# Substitutions in a minibinder against a Micromonospora protein

The target is the von Hippel-Lindau disease tumour suppressor beta domain-containing protein from Micromonospora.

Target sequence: MRSTGGGRSTYVDFVNARRERVVVYWLDWDGRRRQYRTLGPGESYRQQTYVGHPWVVTNDRGWALACFQPEPETRRAVVR

Starting minibinder: GKTYTLKIAFNKKEKEAAPLRAIKYKDKSLGFTLKYDDKSKKYTLKAKDVDTGKEFDLSKYEYSIKFEDNGDDDTEDVTLTITLD

Backbone model:
């Protein structure tokens, strides 16, 4: 998966509902992981992004827990 | 020409950055990647049309890259300014 151009600006509210730290990555134009934020247990933040820009959330070992696709409406991306 | 300002966090360990924002220029959507080459000791900015994957030649255009400390040991704040005709 990789980011594509032309999508509208939107937001994702990343929510760490796990008891351990998670790492939020944007998958760039080449599908490479670009680290944006580390979230401790129960933390959340709002990320500006674009439709067509996939995101991956991992644990501290780099294991993918979830992949999120932004939508035109602001959505919560809850990692359990 | 038009001047665009893109802000990105440069990863000191990977020696790379890519701004989230793509810039519309003519019929293209330009995505940028900034890398530091350990051999040449130089920063290299590349662009491609993200819809086609075709490399966009930056050699005709003026750009500047400014680094600022942000208090994080792992990153620096980078401001990329580019002028497109």
């Amino acid at each position: 998966m990789r980011s594509t151009g032309g999508g509208r600006s939107t937001y994702v509210d990343f929510v760490n509902a796990r008891r351990e730290r998670v790492v939020v990555y944007w998958l760039d134009w080449d599908g490479r992981r670009r680290q944006y934020r580390t979230l401790g247990p129960g933390e959340s933040y709002r990320q500006q992004t674009y439709v067509g820009h996939p995101w991956v959330v991992t644990n501290d070992r780099g294991w993918a827990l979830a992949c999120f696709q932004p939508e035109p409406e602001t959505r919560r991306a809850v990692v359990r | 020409g038009k001047t665009y300002t893109l802000k990105i966090a440069f990863n000191k360990k990977e020696k790379e950055a890519a701004p989230l924002r793509a810039i519309k220029y003519k019929d293209k959507s330009l995505g940028f990647t900034l890398k530091y080459d350990d051999k040449s000791k130089k920063y290299t900015l590349k662009a491609k049309d993200v819809d086609t994957g075709k490399e966009f030649d930056l050699s005709k255009y003026e750009y500047s890259i400014k680094f600022e400390d942000n208090g994080d040991d792992d990153t620096e704040d980078v401001t990329l300014t580019i002028t497109l005709d």

All structures are computer models, and all effects on binding are predicted from them rather than measured.

## 1. p.Arg21Gly

Glycine replaces the binder's loop residue Arg21, which rests against target Tyr50. Under this substitution, predicted affinity goes down, and the starting design remains the current lead. The mutant cannot be placed reliably on the target, perhaps because glycine removes packing and loosens the loop.

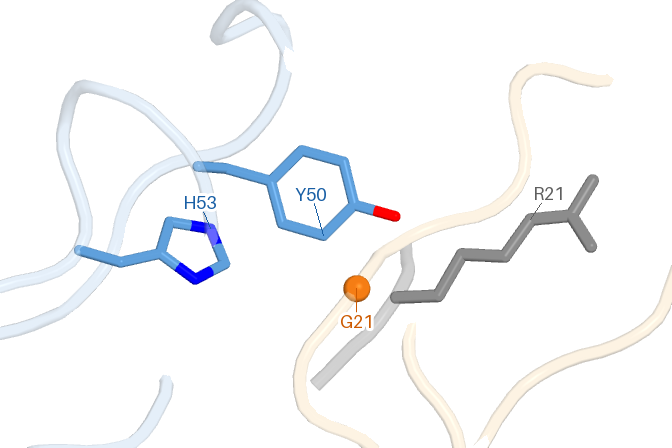
Close-up of p.Arg21Gly, with the old side chain gray, the new residue orange, and target Tyr50 and His53 blue. Each close-up shows one of several predicted models, with close polar atoms joined by dashes; the discussion ignores those that don't recur across predictions.

## 2. p.Leu20Pro

Proline replaces Leu20, a loop residue nestled among target Trp26, Thr49, Tyr50 and Trp55. With this change, the binder is predicted to grip worse. No dependable binding geometry emerges, suggesting that the starting design relies on leucine's hydrophobic contacts.

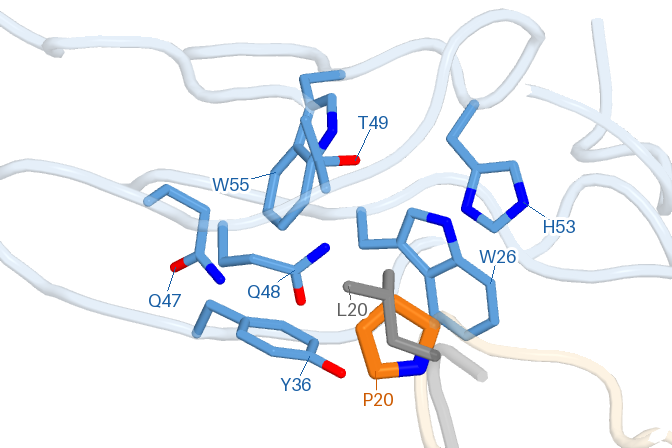
p.Leu20Pro amid target residues including Trp26, Thr49 and Trp55.

## 3. p.Val50Gln

Val50, in a binder loop against target Trp29, becomes glutamine. The modelled grip loosens. The mutant's placement is uncertain, but a polar amide plausibly suits the indole ring less than compact, nonpolar valine does.

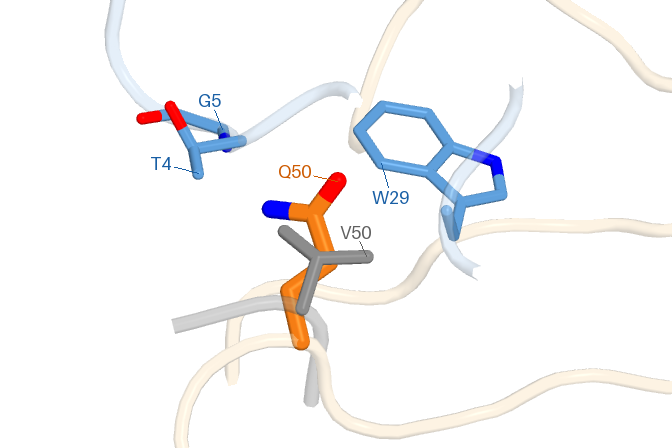
p.Val50Gln beside target Thr4, Gly5 and Trp29.

## 4. p.Gly31Tyr

Gly31, in the binder's fourth strand, grazes target Trp29 and becomes tyrosine. The mutant is predicted to bind about as strongly as the current lead and is not retained. Tyr31 meets target Trp29 and hydrogen-bonds to Asp30, while binder Thr75 engages target Tyr36. Lost packing between binder Ala18 and target Trp26 may offset these gains.

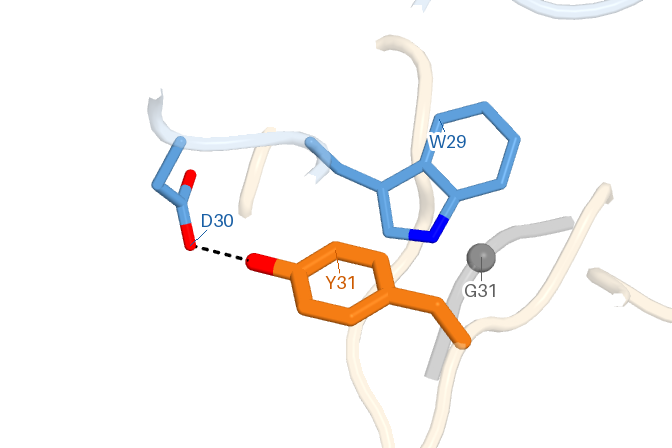
p.Gly31Tyr beside target Trp29 and Asp30.

## 5. p.Pro19Phe

Phenylalanine replaces loop residue Pro19, which only brushes target Trp26 and Trp29. In the model, this mutant engages the target far more strongly, and it becomes the current lead. The Phe19 backbone hydrogen-bonds to target Trp29, binder Glu16 gains a backbone hydrogen bond to target Arg34, and binder Ala18 meets target Asp28. Proline restricts the backbone and lacks an amide hydrogen, so its removal may matter more than the added ring.

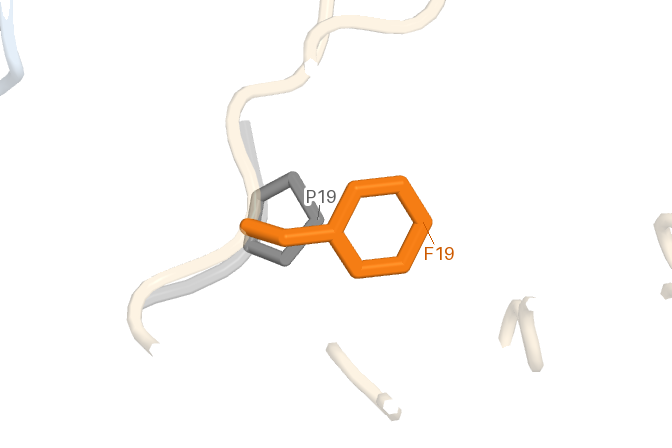
p.Pro19Phe, with no target residue near enough to draw.

## 6. p.Arg21Gly

Arg21, still against target Tyr50, becomes glycine in the Phe19 background. The binder is now expected to bind far less readily. Gly21 only skims target Trp29, Tyr50 and His53, and binder Val50 loses a backbone hydrogen bond to target Arg2. New packing elsewhere apparently cannot replace a long side chain here.

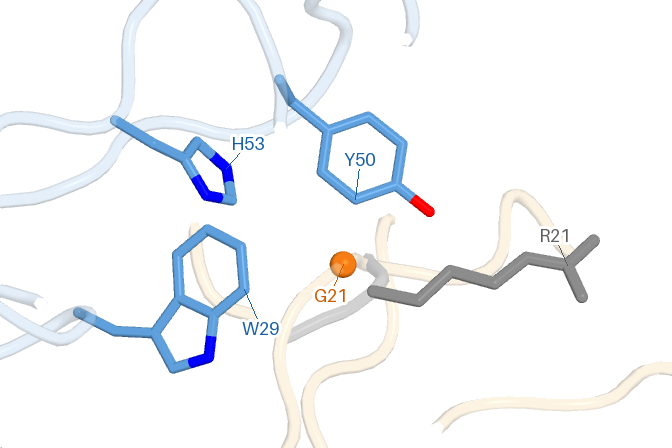
p.Arg21Gly beside target Trp29, Tyr50 and His53.

## 7. p.Ile8Gly

Ile8, in the first strand, has marginal contact with target Tyr36 and becomes glycine. Predicted affinity goes up sharply, making this mutant the current lead. Gly8 remains peripheral, but binder Ala9, Ala18 and Leu20 gain packing against target Tyr36, Arg34 and Thr49, respectively. The backbone hydrogen bonds from binder Glu16 and Val50 disappear, as does Ala18's contact with target Asp28. Removing bulk may let neighbouring residues settle more favorably.

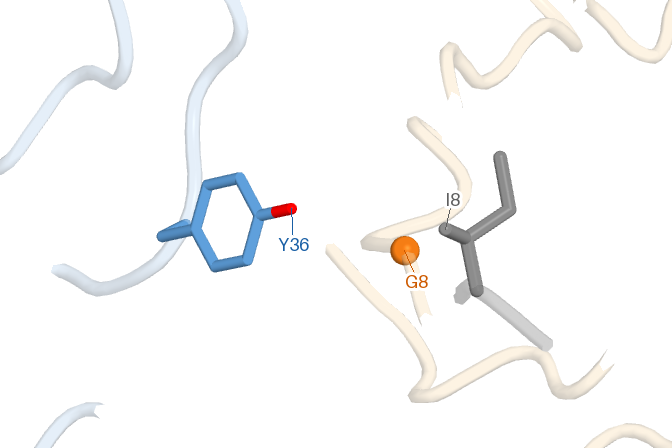
p.Ile8Gly beside target Tyr36.

## 8. p.Arg21Ile

Isoleucine replaces Arg21, the loop's partner for target Tyr50. With it, the binder is predicted to grip worse. Ile21 still contacts that tyrosine, but binder Leu20 parts from target Trp55. A β-branched residue may fit this loop less well than a long, flexible, positively charged one.

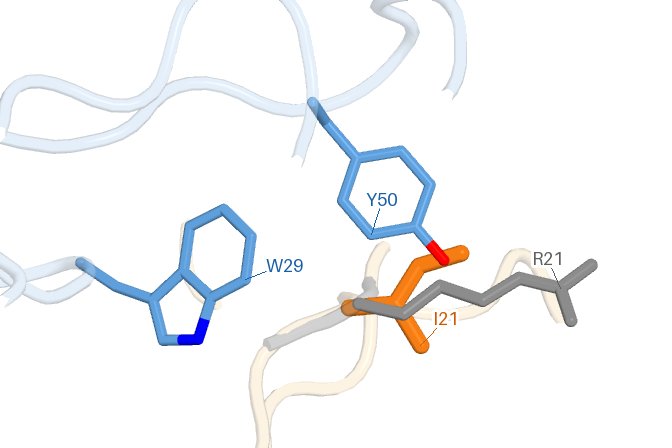
p.Arg21Ile beside target Trp29 and Tyr50.

## 9. p.Leu20Pro

Proline replaces Leu20, which now contacts target Trp26, Thr49, Tyr50, His53 and Trp55 and hydrogen-bonds to His53 through its backbone. The computed grip neither tightens nor loosens appreciably, and leucine stays. Pro20 keeps only the Trp26 and Tyr50 contacts. The design carrying Gly8 and Phe19 seemingly depends less on leucine than the starting design does, though the contacts do not show why.

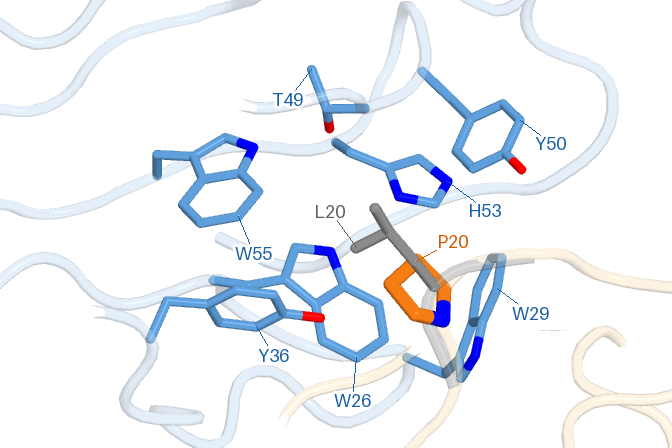
p.Leu20Pro amid target residues including Trp26, Tyr50, His53 and Trp55.

## 10. p.Lys48Arg

Lys48, in the fifth strand, forms a salt bridge with target Asp30 and becomes arginine. The mutant is predicted to bind about as strongly as the current lead, which stands. Arg48 preserves the bridge, suggesting that either cation serves, although binder Ala18 and Leu20 lose contact with target Trp26 and His53, respectively.

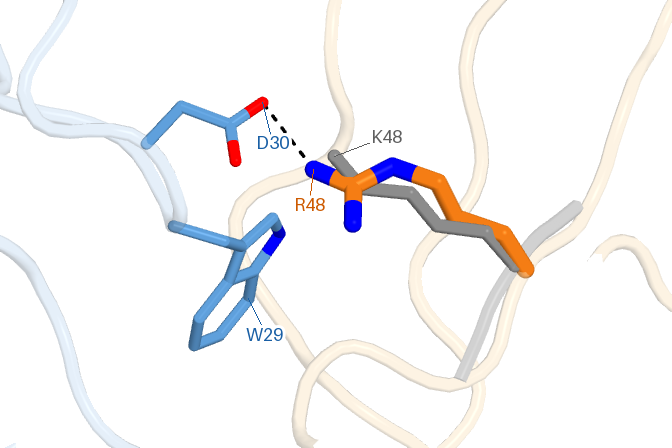
p.Lys48Arg beside target Trp29 and Asp30.

## 11. p.Arg21Lys

Lysine takes the place of Arg21 against target Tyr50. The modelled mutant engages the target about as strongly as the current lead and is not adopted. Lys21 maintains the contact, probably because it also offers a long aliphatic stem and a positive tip, both suited to an aromatic ring.

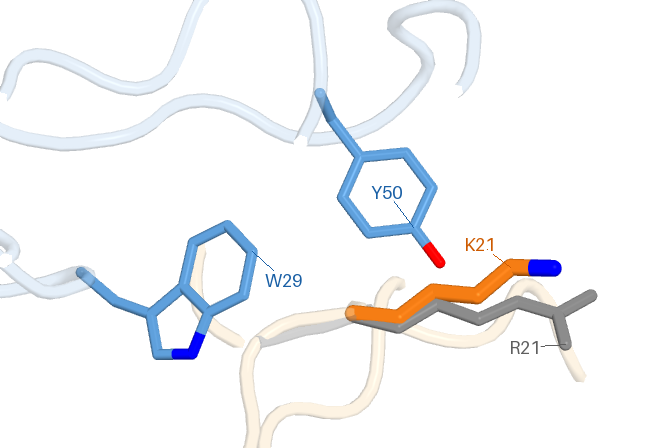
p.Arg21Lys beside target Trp29 and Tyr50.

## 12. p.Asn11Glu

Asn11, in the first strand, lightly touches target Gln35 and becomes glutamate. The binder is expected to bind much as before, so asparagine stays. Glu11 lies against target Arg34 and Gln35, forming a salt bridge with the former and a hydrogen bond to the latter's backbone. The cost of desolvating a carboxylate may cancel these gains.

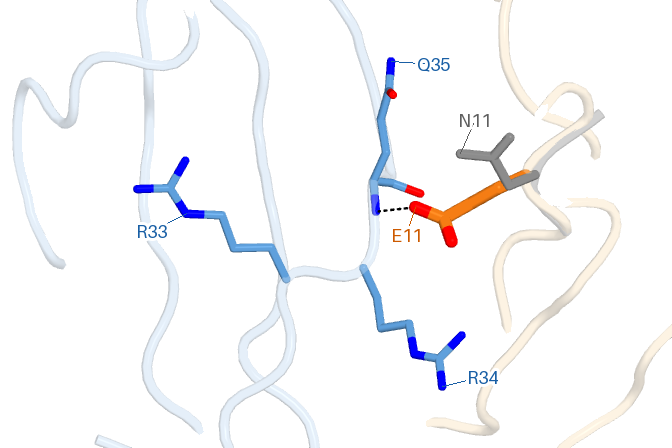
p.Asn11Glu beside target Arg33, Arg34 and Gln35.

## 13. p.Thr75Tyr

Tyrosine replaces Thr75, a seventh-strand residue that contacts target Gln35 and Tyr36 and hydrogen-bonds to the Tyr36 backbone. Predicted affinity goes down steeply. Tyr75 keeps these interactions and reaches target Arg37, but binder Asn70 and Asp72 lose their packing there, and binder Leu20 leaves target His53. The large ring may crowd out its neighbours.

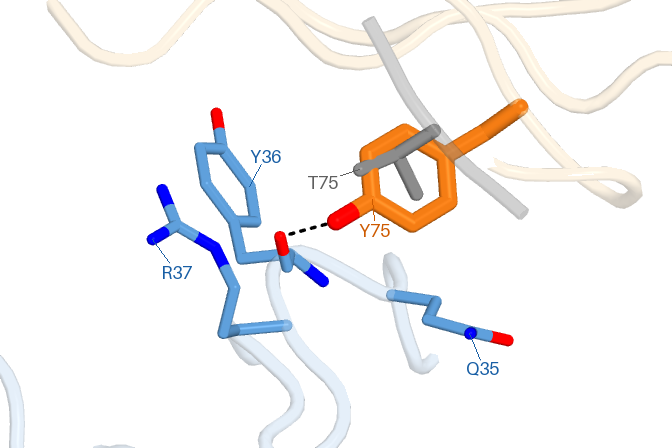
p.Thr75Tyr beside target Gln35, Tyr36 and Arg37.

## 14. p.Asp74His

Loop residue Asp74, hydrogen-bonded to target Gln35, becomes histidine. With this substitution, the binder is predicted to grip about the same, and the current lead is unchanged. His74 only grazes target Gln35 and Thr38, so the hydrogen bond probably contributes little.

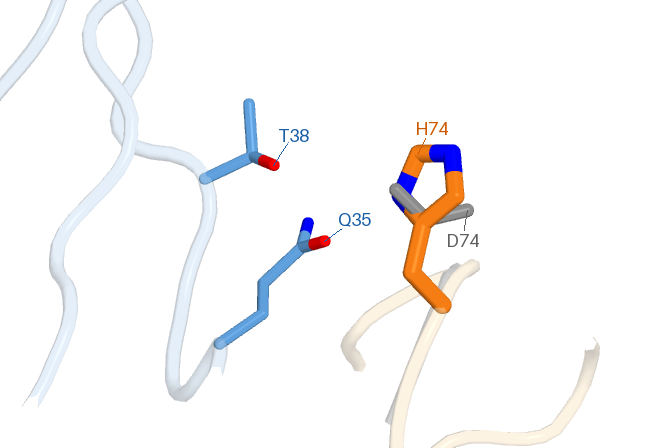
p.Asp74His beside target Gln35 and Thr38.

## 15. p.Glu16Tyr

Glu16, in the second strand, forms salt bridges with target Arg32 and Arg34 and becomes tyrosine. The predicted grip loosens. Tyr16 leans on target Arg34, which gains a salt bridge from binder Glu14. Neither interaction appears to make up for the negative charge lost at position 16.

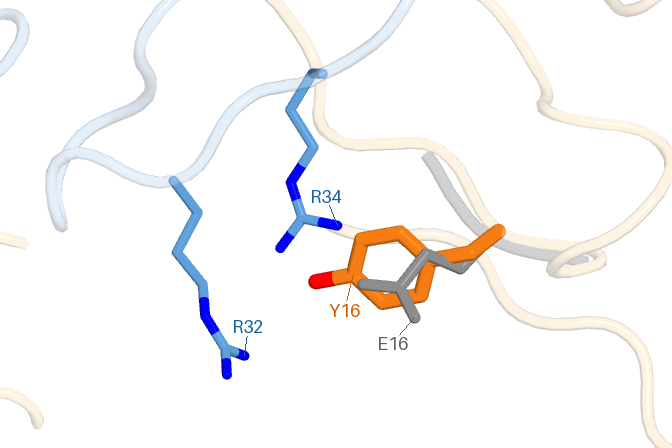
p.Glu16Tyr beside target Arg32 and Arg34.

## 16. p.Thr75Ile

Isoleucine replaces Thr75, which sits against target Gln35 and Tyr36 and bonds to the latter's backbone. The mutant is predicted to bind less strongly than the current lead. Ile75 retains only the Gln35 contact, and binder Asp72 loses its packing against target Arg37. The missing hydroxyl and added bulk may both contribute.

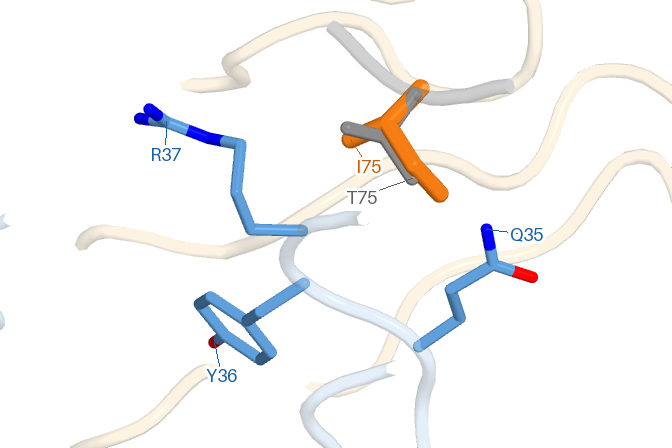
p.Thr75Ile beside target Gln35, Tyr36 and Arg37.

## 17. p.Asn11Trp

Tryptophan replaces Asn11, at the fringe of target Gln35. In the model, this mutant engages the target far less strongly than the current lead. Trp11 contacts target Tyr25, Arg34 and Gln35, hydrogen-bonding to the last. Binder Ala18 and Leu20 pick up target Tyr36, while Leu20 leaves target Thr49 and His53, suggesting that the bulky indole shifts the binder's seating.

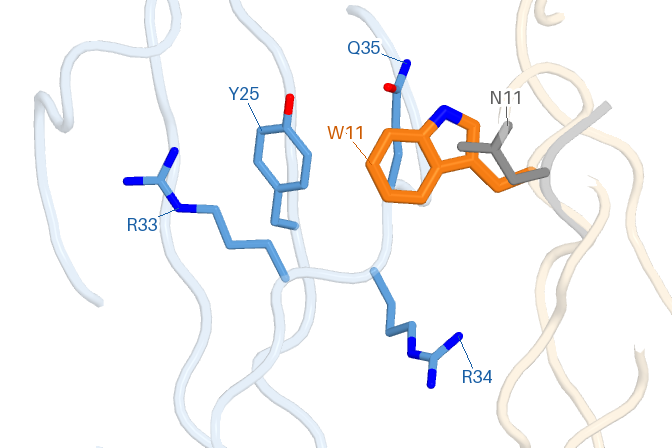
p.Asn11Trp beside target Tyr25, Arg33, Arg34 and Gln35.

## 18. p.Glu16Asp

Glu16, paired with target Arg32 and Arg34, is shortened to aspartate. The binder is expected to bind much as before, and glutamate stays. Asp16 bridges only to Arg34, and binder Thr75 loses its packing against target Tyr36. An acid that reaches Arg34 from this position seems sufficient.

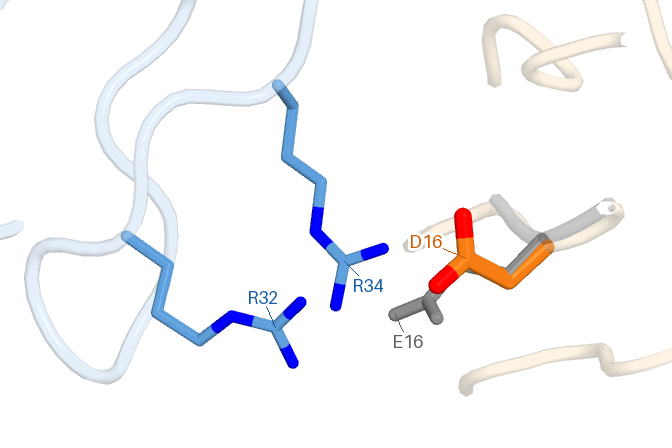
p.Glu16Asp beside target Arg32 and Arg34.

## What the predictions favor

The best design carries p.Ile8Gly and p.Pro19Phe. It is predicted to bind far better than the starting design, with a confidently modelled interface.

Final sequence: GKTYTLKGAFNKKEKEAAFLRAIKYKDKSLGFTLKYDDKSKKYTLKAKDVDTGKEFDLSKYEYSIKFEDNGDDDTEDVTLTITLD

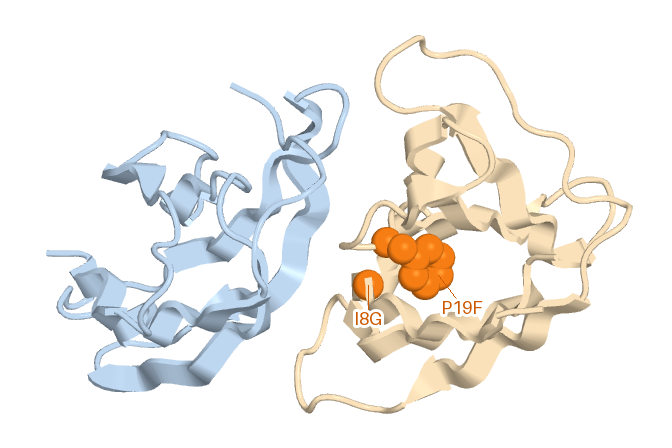
The final complex, with the target pale blue, the binder pale orange and the substituted positions as orange spheres.

The predictions favor a binder loop fitted to the target's aromatic patch of Trp26, Trp29, Tyr50, His53 and Trp55. In that loop, Phe19 offers a backbone hydrogen bond, Leu20 provides broad hydrophobic packing, and position 21 prefers arginine or lysine to isoleucine or glycine. Proline at position 20 is tolerated in the improved background but not the original. Binder Ala22 and Val50 also meet target Trp29, and glutamine at position 50 is unfavorable in the starting design. At binder position 8, glycine is much preferred to isoleucine, apparently through indirect effects.

On the target's polar surface, the models favor an acid at binder position 16 facing Arg34, a cation at position 48 facing Asp30, and small, hydroxyl-bearing threonine at position 75 against the Tyr36 backbone. They disfavor tyrosine at binder position 16, tyrosine or isoleucine at 75, and tryptophan at 11. Extra contacts from a bulky side chain are no assurance of better predicted binding when they come at the expense of the surrounding fit.